# Helix 2 and Helix 3 on a Small Helical Target: A Case Study in Interface Substitutions

The target is a DUF3572 family protein from Martelella; the sequence shown may be one domain of it.

Target sequence: MQHFQKETEKTAPDEDLAIAILVWLSNEPDMLNRFCALSGVEAGQLRALTEDPGFERAMIGFIAGHEPTLMAFCNDNGIAPETISRAWQKLEYGEGSGR

Starting binder: MITFKELKKIAENLDKRIEKIEKKRNSKKLTKKELKKIKKEEKKVKKDIKTFYRYLKKLAKERARQKALSEEFIEFIISFGQKFGRIAKRWSSR

A model of the two together, with the target as the first chain:
Amino acid sequence: MQHFQKETEKTAPDEDLAIAILVWLSNEPDMLNRFCALSGVEAGQLRALTEDPGFERAMIGFIAGHEPTLMAFCNDNGIAPETISRAWQKLEYGEGSGR
Amino acid sequence: MITFKELKKIAENLDKRIEKIEKKRNSKKLTKKELKKIKKEEKKVKKDIKTFYRYLKKLAKERARQKALSEEFIEFIISFGQKFGRIAKRWSSR
């Protein structure tokens, strides 16, 4: 029988974005310090954060919540800011809201 | 495409080069010529740190897409990524 191989695989854009943000923060010590201060997450807790259900929300929310940070990340990674806005709207609207 | 093993070797090489530079800088017997040579070596290492981050970013996206973000790979991002980012910033400020 046939199986569909084609549609796949830009499938987890929020996960891709969250990891890209983590790598970017590792290269940006001032931004990483700001993330930790705002979130209350210590540097030693970052590994546990990547397994936390809130990881994508924490990373994408940090970037989306400050326009200079959003622009810096998007420019460094070749990502349209609208991609971040859509991902953030999905996290606010689609996942826990119940609307 | 670079593998995680290859990227680990690049990180270990950078780490050794950083240690050598830091030891030279901590010497109190540096001439002006030696300091200029050390700054030139720092500039080369900073360039190679930027290349490391380009590779890390590409590999991280590939592994995320494939659902292959192992604990070891995440630890690598956090440990070496933070270390090299802090070093590059410190050397740019002196």
């Amino acid at each position: 029988m046939q199986h569909f191989q084609k549609e796949t695989e830009k499938t987890a854009p929020d996960e891709d974005l969250a990891i890209a943000i983590l790598v970017w923060l590792s290269n940006e010590p001032d931004m990483l310090n700001r993330f930790c201060a705002l979130s209350g997450v210590e540097a030693g807790q970052l590994r546990a954060l990547t397994e936390d259900p809130g990881f994508e929300r924490a990373m994408i929310g940090f970037i989306a919540g400050h326009e200079p940070t959003l622009m810096a990340f998007c420019n460094d990674n070749g990502i349209a800011p609208e991609t971040i806005s859509r991902a953030w709207q999905k996290l606010e609207y689609g996942e826990g809201s119940g609307r | 495409m670079i593998t995680f093993k290859e990227l680990k070797k690049i990180a270990e090489n950078l780490d050794k080069r950083i240690e050598k530079i830091e030891k030279k800088r901590n010497s109190k017997k540096l001439t002006k010529k030696e300091l200029k040579k050390i700054k030139k070596e720092e500039k080369k290492v900073k360039k190679d740190i930027k290349t490391f981050y380009r590779y890390l970013k590409k590999l991280a996206k590939e592994r995320a897409r494939q659902k292959a973000l192992s604990e070891e790979f995440i630890e690598f991002i956090i440990s070496f990524g933070q270390k090299f980012g802090r070093i590059a910033k410190r050397w740019s400020s002196r």

Every structure and every binding effect described here is the output of a computation, not a laboratory measurement.

## The outer edges of helices 2 and 3

The first step makes four substitutions in the binder: lysine 61 to tyrosine and arginine 65 to histidine on helix 2, and arginine 86 to asparagine and lysine 89 to leucine on helix 3. Predicted binding is reduced, and the starting design remains the running best. Lys61, Arg65 and Arg86 made only slight contact with the target, but Lys89 packed on the target's Pro29 and formed a salt bridge with its Asp30. Leucine has no charge to offer Asp30, which may contribute. The new complex is not placed reliably, so the four effects cannot be separated.

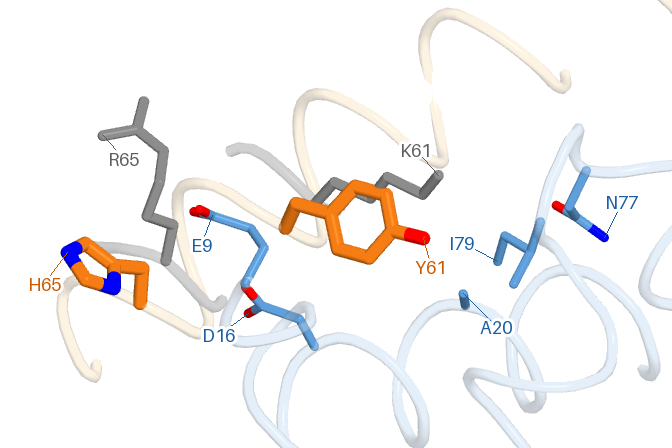
Lysine 61 to tyrosine and arginine 65 to histidine near the target's Asp16, Ala20 and Asn77, with the old side chains gray, the new ones orange and the target's residues blue. In every panel, a dashed line is a polar contact in that particular model; the description keeps to bonds found in a majority of the models.

The next step pairs alanine 60 to valine, on helix 2, with lysine 89 to glutamine, on helix 3. Predicted binding is far reduced, and neither substitution is kept. Ala60 lightly touches the target's Ile19 and Val23, while Lys89 holds Pro29 and Asp30 as before. No dependable arrangement emerges for the variant, so its contacts cannot show which substitution matters more.

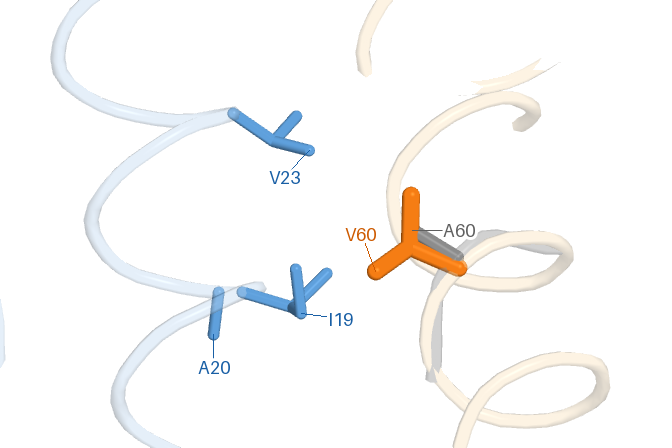
Alanine 60 to valine, laid onto the earlier design's pose, beside the target's Ile19, Ala20 and Val23.

## The helix 3 face near Arg47 and Pro29

Glutamate 71 to aspartate, near the start of helix 3, is tried alone. Predicted binding is unchanged, and the running best keeps its glutamate. Glu71 sits close to the target's Glu51, an unfavorable pairing of like charges. Asp71 gains a salt bridge with the target's Arg47 but remains close to Glu51. Attraction and repulsion may roughly offset each other here.

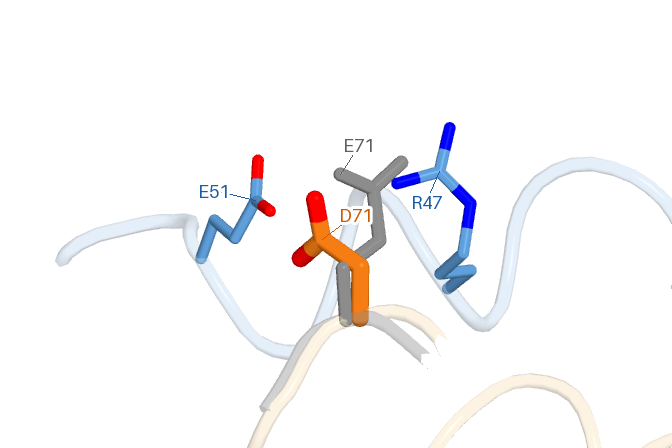
Glutamate 71 to aspartate, with the target's Arg47 and Glu51.

Farther along helix 3, isoleucine 78 to methionine is combined with arginine 86 to glutamate. Predicted binding is unchanged, so the running best stands. Ile78 packed on the target's Leu46 and Arg47; Met78 reaches Leu22, Ser26, Leu32 and Leu46 instead. Glu86 packs on Pro29, which Arg86 only grazed. Elsewhere, Tyr53 gains a hydrogen bond to Asn27 and Ala64 packs on Glu15, but Lys67 loses its salt bridge with Glu15. That lost charge pairing may offset some of the new contacts.

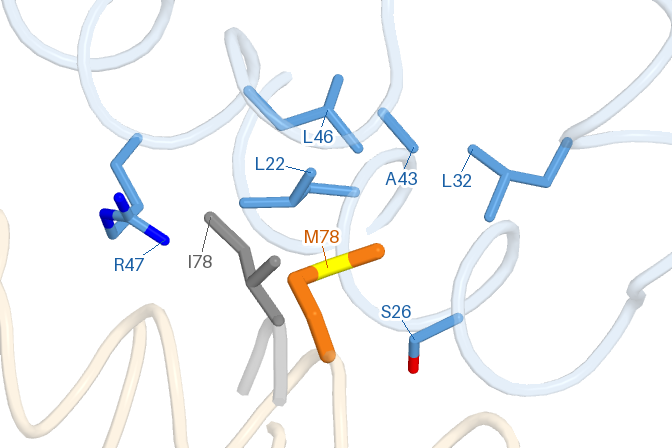
Isoleucine 78 to methionine among the target's Leu22, Ser26, Leu32, Leu46 and Arg47.

Two more helix 3 substitutions come together: glutamate 75 to aspartate and lysine 89 to glutamine. Predicted binding is improved, and both are carried forward. Asp75 preserves the salt bridge with the target's Arg47. Gln89 still packs on Pro29 and exchanges the salt bridge with Asp30 for a hydrogen bond. The contacts are so similar that they don't explain the gain, nor can it be assigned to either substitution.

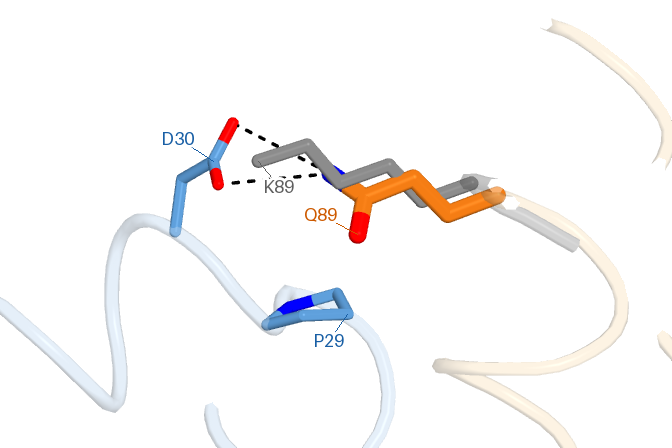
Lysine 89 to glutamine, with the target's Pro29 and Asp30.

## The hydrophobic faces and the loop between them

This step changes lysine 61 to isoleucine on helix 2, leucine 69 to methionine in the loop, and isoleucine 74 to methionine and isoleucine 78 to leucine on helix 3. Predicted binding is improved, and all four join the running best. Ile61 packs on the target's Asp16 and Ile19, which Lys61 only brushed. Met69 gives up Leu69's packing on Ile19 for a faint touch on Thr50. Met74 exchanges Thr50 for Leu22 and Leu46 while keeping Arg47, and Leu78 keeps Leu46 but not Arg47.

The binder also settles differently on the target: Lys57 now packs on Ala20 and Ala64 on Ile19, while Tyr53 loses its hydrogen bond to the backbone of Ser26 and Ile77 loses Leu22 and Val23. Added nonpolar contact may help, but the four contributions remain unseparated.

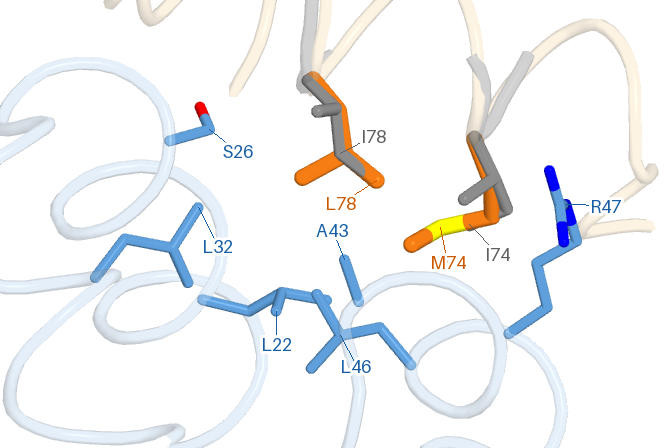
Isoleucine 74 to methionine and isoleucine 78 to leucine, with the old binder laid onto the new pose, near the target's Leu22, Leu46 and Arg47.

Back on helix 2, alanine 60 to methionine is tested by itself. Predicted binding is far reduced, and Ala60 stays. This small residue lightly touches the target's Ile19 and Val23. With methionine, the prediction no longer commits to one arrangement. Side-chain bulk is a plausible reason, since the larger valine also accompanied a large loss at this position, though in a pair.

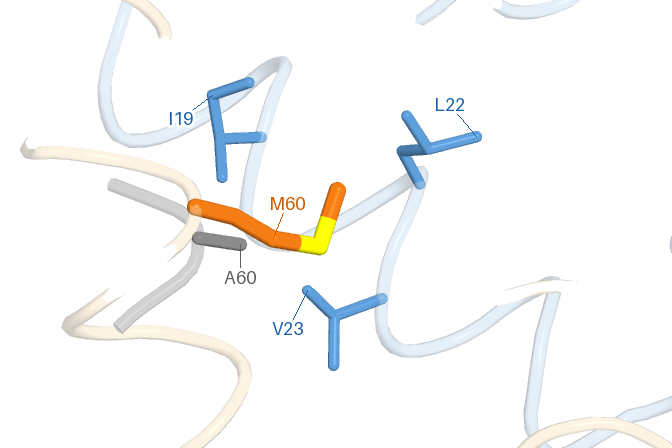
Alanine 60 to methionine, with the target's Ile19, Leu22 and Val23.

## Polar and aromatic contacts of helix 2

Tyrosine 53 to serine and arginine 65 to asparagine are introduced together, both on helix 2. Predicted binding is far reduced, and the running best is retained. Tyr53 packed on the target's Asn27; Ser53 makes a hydrogen bond to it instead. At position 65, a salt bridge with the target's Asp16 becomes a hydrogen bond. Gln82 gains packing on Ser26, without rescuing the result. Lost side-chain size at 53 and lost charge at 65 could both contribute.

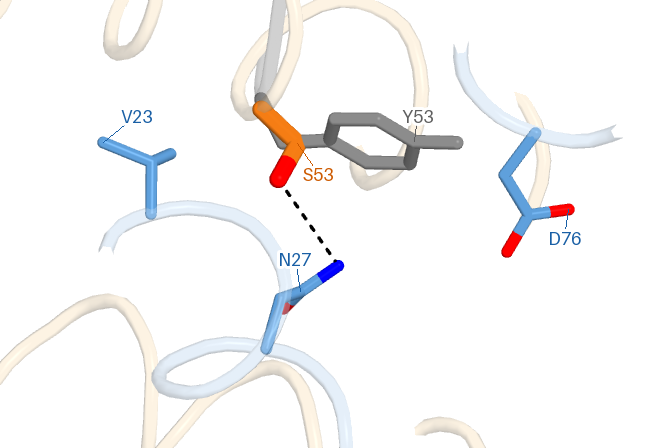
Tyrosine 53 to serine near the target's Val23, Asn27 and Asp76.

Four substitutions follow: alanine 60 to serine, isoleucine 61 to tyrosine and arginine 65 to tyrosine on helix 2, with leucine 78 to phenylalanine on helix 3. Predicted binding is far reduced, and none is adopted. The running best had Ile61 packed on the target's Asp16 and Ile19, Arg65 paired with Asp16, and Leu78 against Leu46; Ala60 made only light contact. The variant's placement is too uncertain to show what replaces these interactions. Losing the positive charge beside Asp16 is one likely cost among several possible ones.

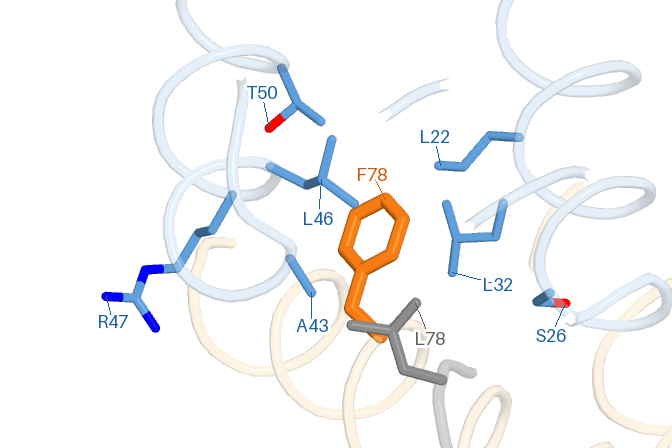
Leucine 78 to phenylalanine near the target's Leu22, Leu32, Leu46 and Arg47.

Arginine 65 to asparagine now stands alone. Predicted binding is reduced, so Arg65 remains. The salt bridge with the target's Asp16 again gives way to a hydrogen bond. Asparagine is neutral, and the missing charge attraction probably accounts for the loss.

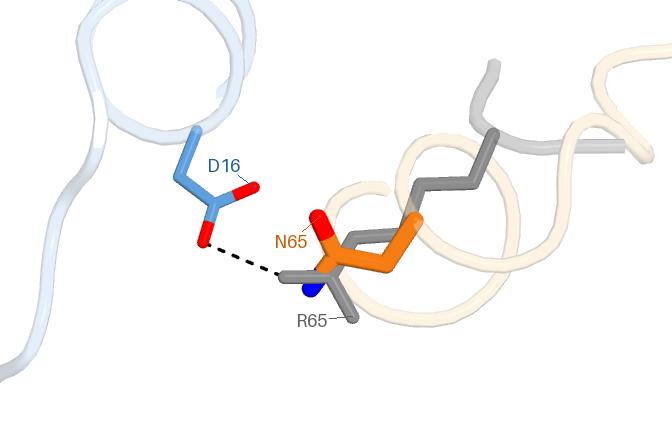
Arginine 65 to asparagine, with the target's Asp16.

Lysine 57 to tyrosine, also on helix 2, is the next substitution. Predicted binding is unchanged, and lysine is retained. Lys57 packs on the target's Ala20 and hydrogen-bonds to Asn77; Tyr57 packs on Ala20, Val23 and Asn77. Nearby, Ile61 trades Asp16 and Ile19 for Ala20, while Arg65 packs on Asp16 and Ile77 on Val23. The broader aromatic contact may be balanced by Ile61's losses.

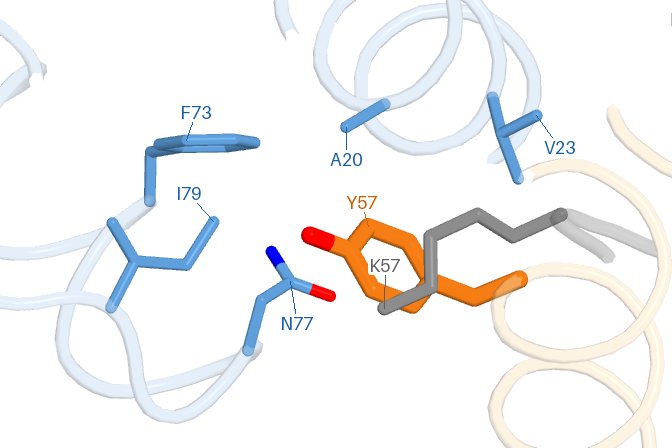
Lysine 57 to tyrosine near the target's Ala20, Val23 and Asn77.

## Charge near Arg47

Glutamate 71 to lysine reverses a charge on helix 3. Predicted binding is reduced, and the glutamate stays. In the running best, Glu71 packs on the target's Arg47. Lys71 instead places a second positive charge near that arginine, with no compensating contact recorded. Repulsion is the likely reason.

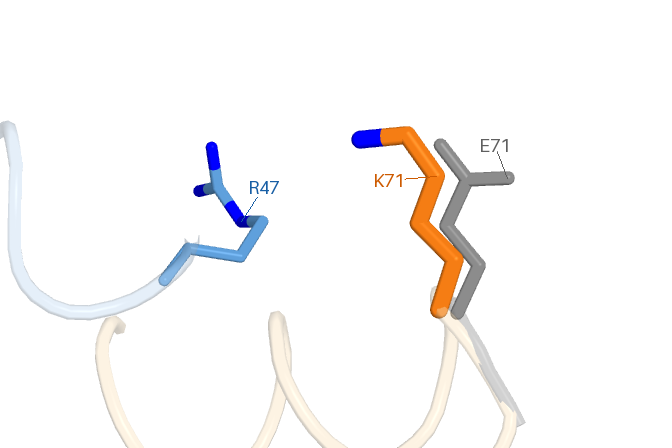
Glutamate 71 to lysine, with the old binder laid onto the new pose, beside the target's Arg47.

Another group combines alanine 60 to phenylalanine on helix 2, methionine 69 to arginine in the loop, and glutamate 71 to histidine and aspartate 75 to proline on helix 3. Predicted binding is far reduced, and the running best stands. Before the change, Ala60 and Met69 touched the target only lightly, Glu71 packed on Arg47, and Asp75 had no steady contact. The variant yields no trustworthy placement. Phenylalanine's bulk at 60 and proline's tendency to disrupt a helix are both plausible problems, but neither is isolated.

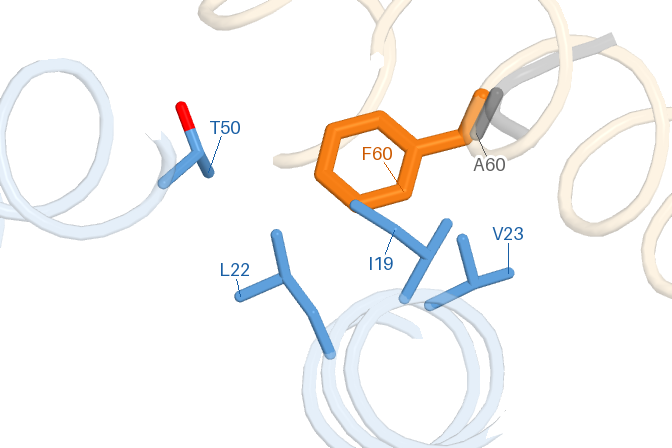
Alanine 60 to phenylalanine, laid onto the earlier design's pose, near the target's Ile19, Leu22, Val23 and Thr50.

## The start of the helix 2 contact surface

Tyrosine 53 to methionine is a single substitution on helix 2. Predicted binding is far improved, and methionine enters the running best. Tyr53 packed on the target's Asn27 alone; Met53 packs on both Asn27 and Val23. On helix 3, Asp75 and Leu78 gain packing on Arg47, and Ile77 on Val23. A nonpolar side chain beside Val23 is a reasonable explanation for at least part of the gain.

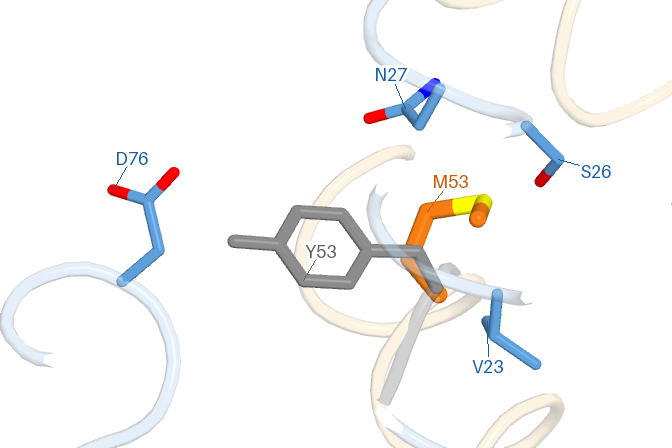
Tyrosine 53 to methionine, with the target's Val23, Ser26 and Asn27.

Methionine 53 to leucine on helix 2 is then joined by three helix 3 substitutions: glutamate 71 to tryptophan, leucine 78 to asparagine and glycine 81 to glutamine. Predicted binding is far reduced, and all four are set aside. Met53 held Val23 and Asn27, Leu78 packed on Leu46 and Arg47, and Gly81's backbone hydrogen-bonded to Asn27; Glu71 contributed little. The new complex is unresolved. Placing polar asparagine where leucine met Leu46 may be costly, but the substitutions cannot be judged separately.

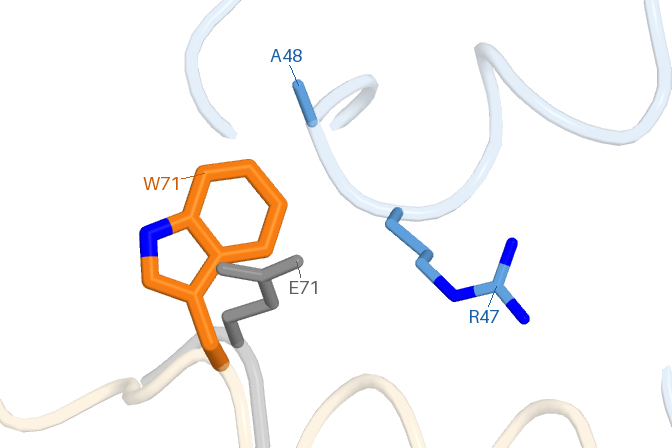
Glutamate 71 to tryptophan, laid onto the earlier design's pose, beside the target's Arg47 and Ala48.

## Helix 3 from Glu71 to Gln89

At the far end of helix 3, glutamine 89 to asparagine is examined alone. Predicted binding is unchanged, and glutamine remains. Gln89 hydrogen-bonds to the target's Asp30, whereas Asn89 only skims Pro29. The shorter side chain loses the bond, yet the result suggests that this contact carries little weight.

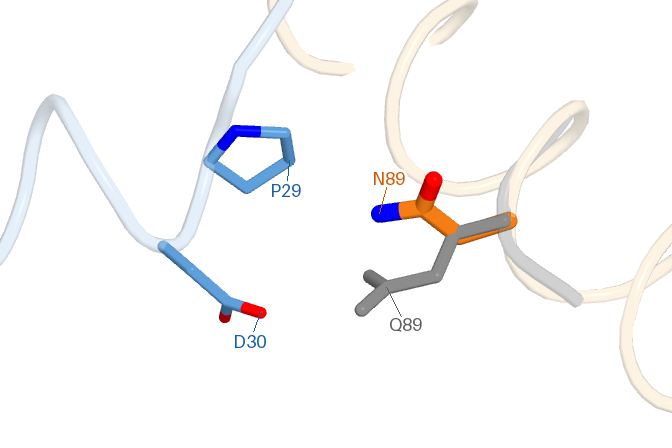
Glutamine 89 to asparagine, with the target's Pro29 and Asp30.

Position 71 is revisited with glutamate 71 to arginine. Predicted binding is unchanged, and the running best keeps Glu71. Glu71 scarcely touched Arg47. Arg71 sits near that like-charged residue, but also packs on it and on Ala48, and forms a salt bridge with Glu51. Those attractions may offset the repulsion, a compensation absent from the lysine variant.

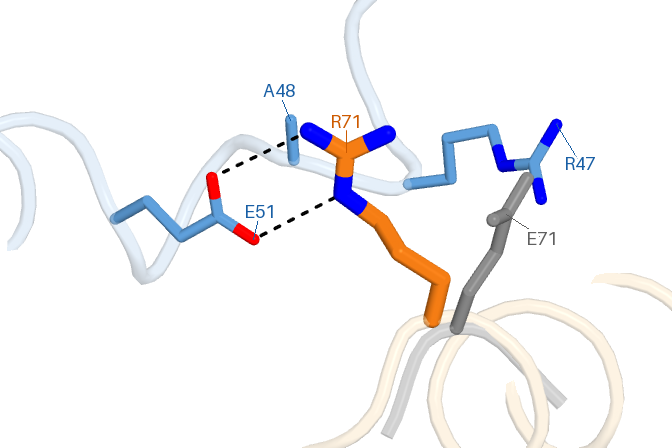
Glutamate 71 to arginine among the target's Arg47, Ala48 and Glu51.

Methionine 53 to glutamine on helix 2 is paired with aspartate 75 to tyrosine on helix 3. Predicted binding is far reduced, and neither is kept. Gln53 still packs on Asn27 but loses Val23. Tyr75 has no steady contact, whereas Asp75 packed on Arg47 and formed a salt bridge with it. Leu78 also loses Arg47, and Gly81 its backbone hydrogen bond to Asn27. Lost nonpolar contact at 53 and lost negative charge at 75 may both matter.

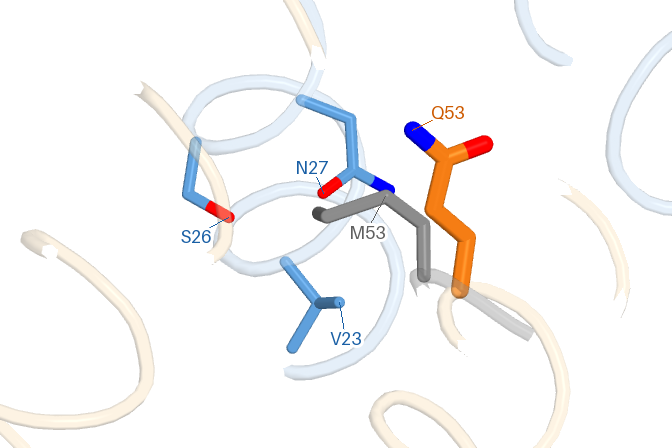
Methionine 53 to glutamine near the target's Val23, Ser26 and Asn27.

The overall best is therefore the design that gained methionine 53, with predicted binding far improved over the start. It also carries Ile61, Met69, Met74, Asp75, Leu78 and Gln89.

Final binder: MITFKELKKIAENLDKRIEKIEKKRNSKKLTKKELKKIKKEEKKVKKDIKTFMRYLKKLAIERARQKAMSEEFMDFILSFGQKFGRIAQRWSSR

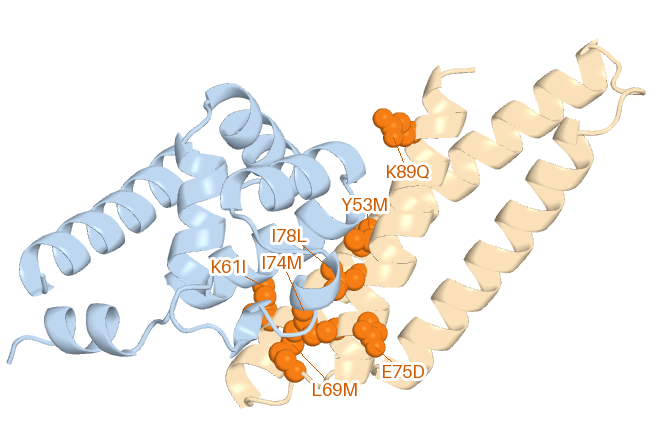
The whole final complex, with the target pale blue, the binder pale orange and the side chains that differ from the start shown as orange spheres.

## What this target wants from a binder

The predictions favor a nonpolar core on the binder's two helices, framed by well-placed charges. On helix 2, position 53 favors methionine against the target's Val23 and Asn27; tyrosine is weaker, while serine, glutamine and leucine appeared only in losing combinations. Leu56 also packs on Val23, and Ala64 on Ile19. Position 60 favors alanine: methionine alone brings a large predicted loss, and every other replacement tried there was part of a losing group. Isoleucine suits position 61 in the final design, though its own contribution is untested.

Position 65 wants a positive charge for the target's Asp16, since asparagine alone reduces predicted binding. Position 57 accepts lysine or tyrosine.

On helix 3, Met74, Ile77 and Leu78 supply nonpolar contact around Leu22, Val23 and Leu46, while Asp75 answers Arg47 with a negative charge. Gly81 and Gln82 add hydrogen bonds to Asn27 and Ser26. Position 71 tolerates glutamate, aspartate or arginine, but lysine is unfavorable. Position 89 tolerates glutamine or asparagine.

The predictions therefore advise against bulk at 60, loss of positive charge at 65, and an uncompensated positive charge near Arg47. Polar replacements at 53 and 78, and loss of the acid at 75, also look risky, but those warnings come from combined substitutions and remain less certain.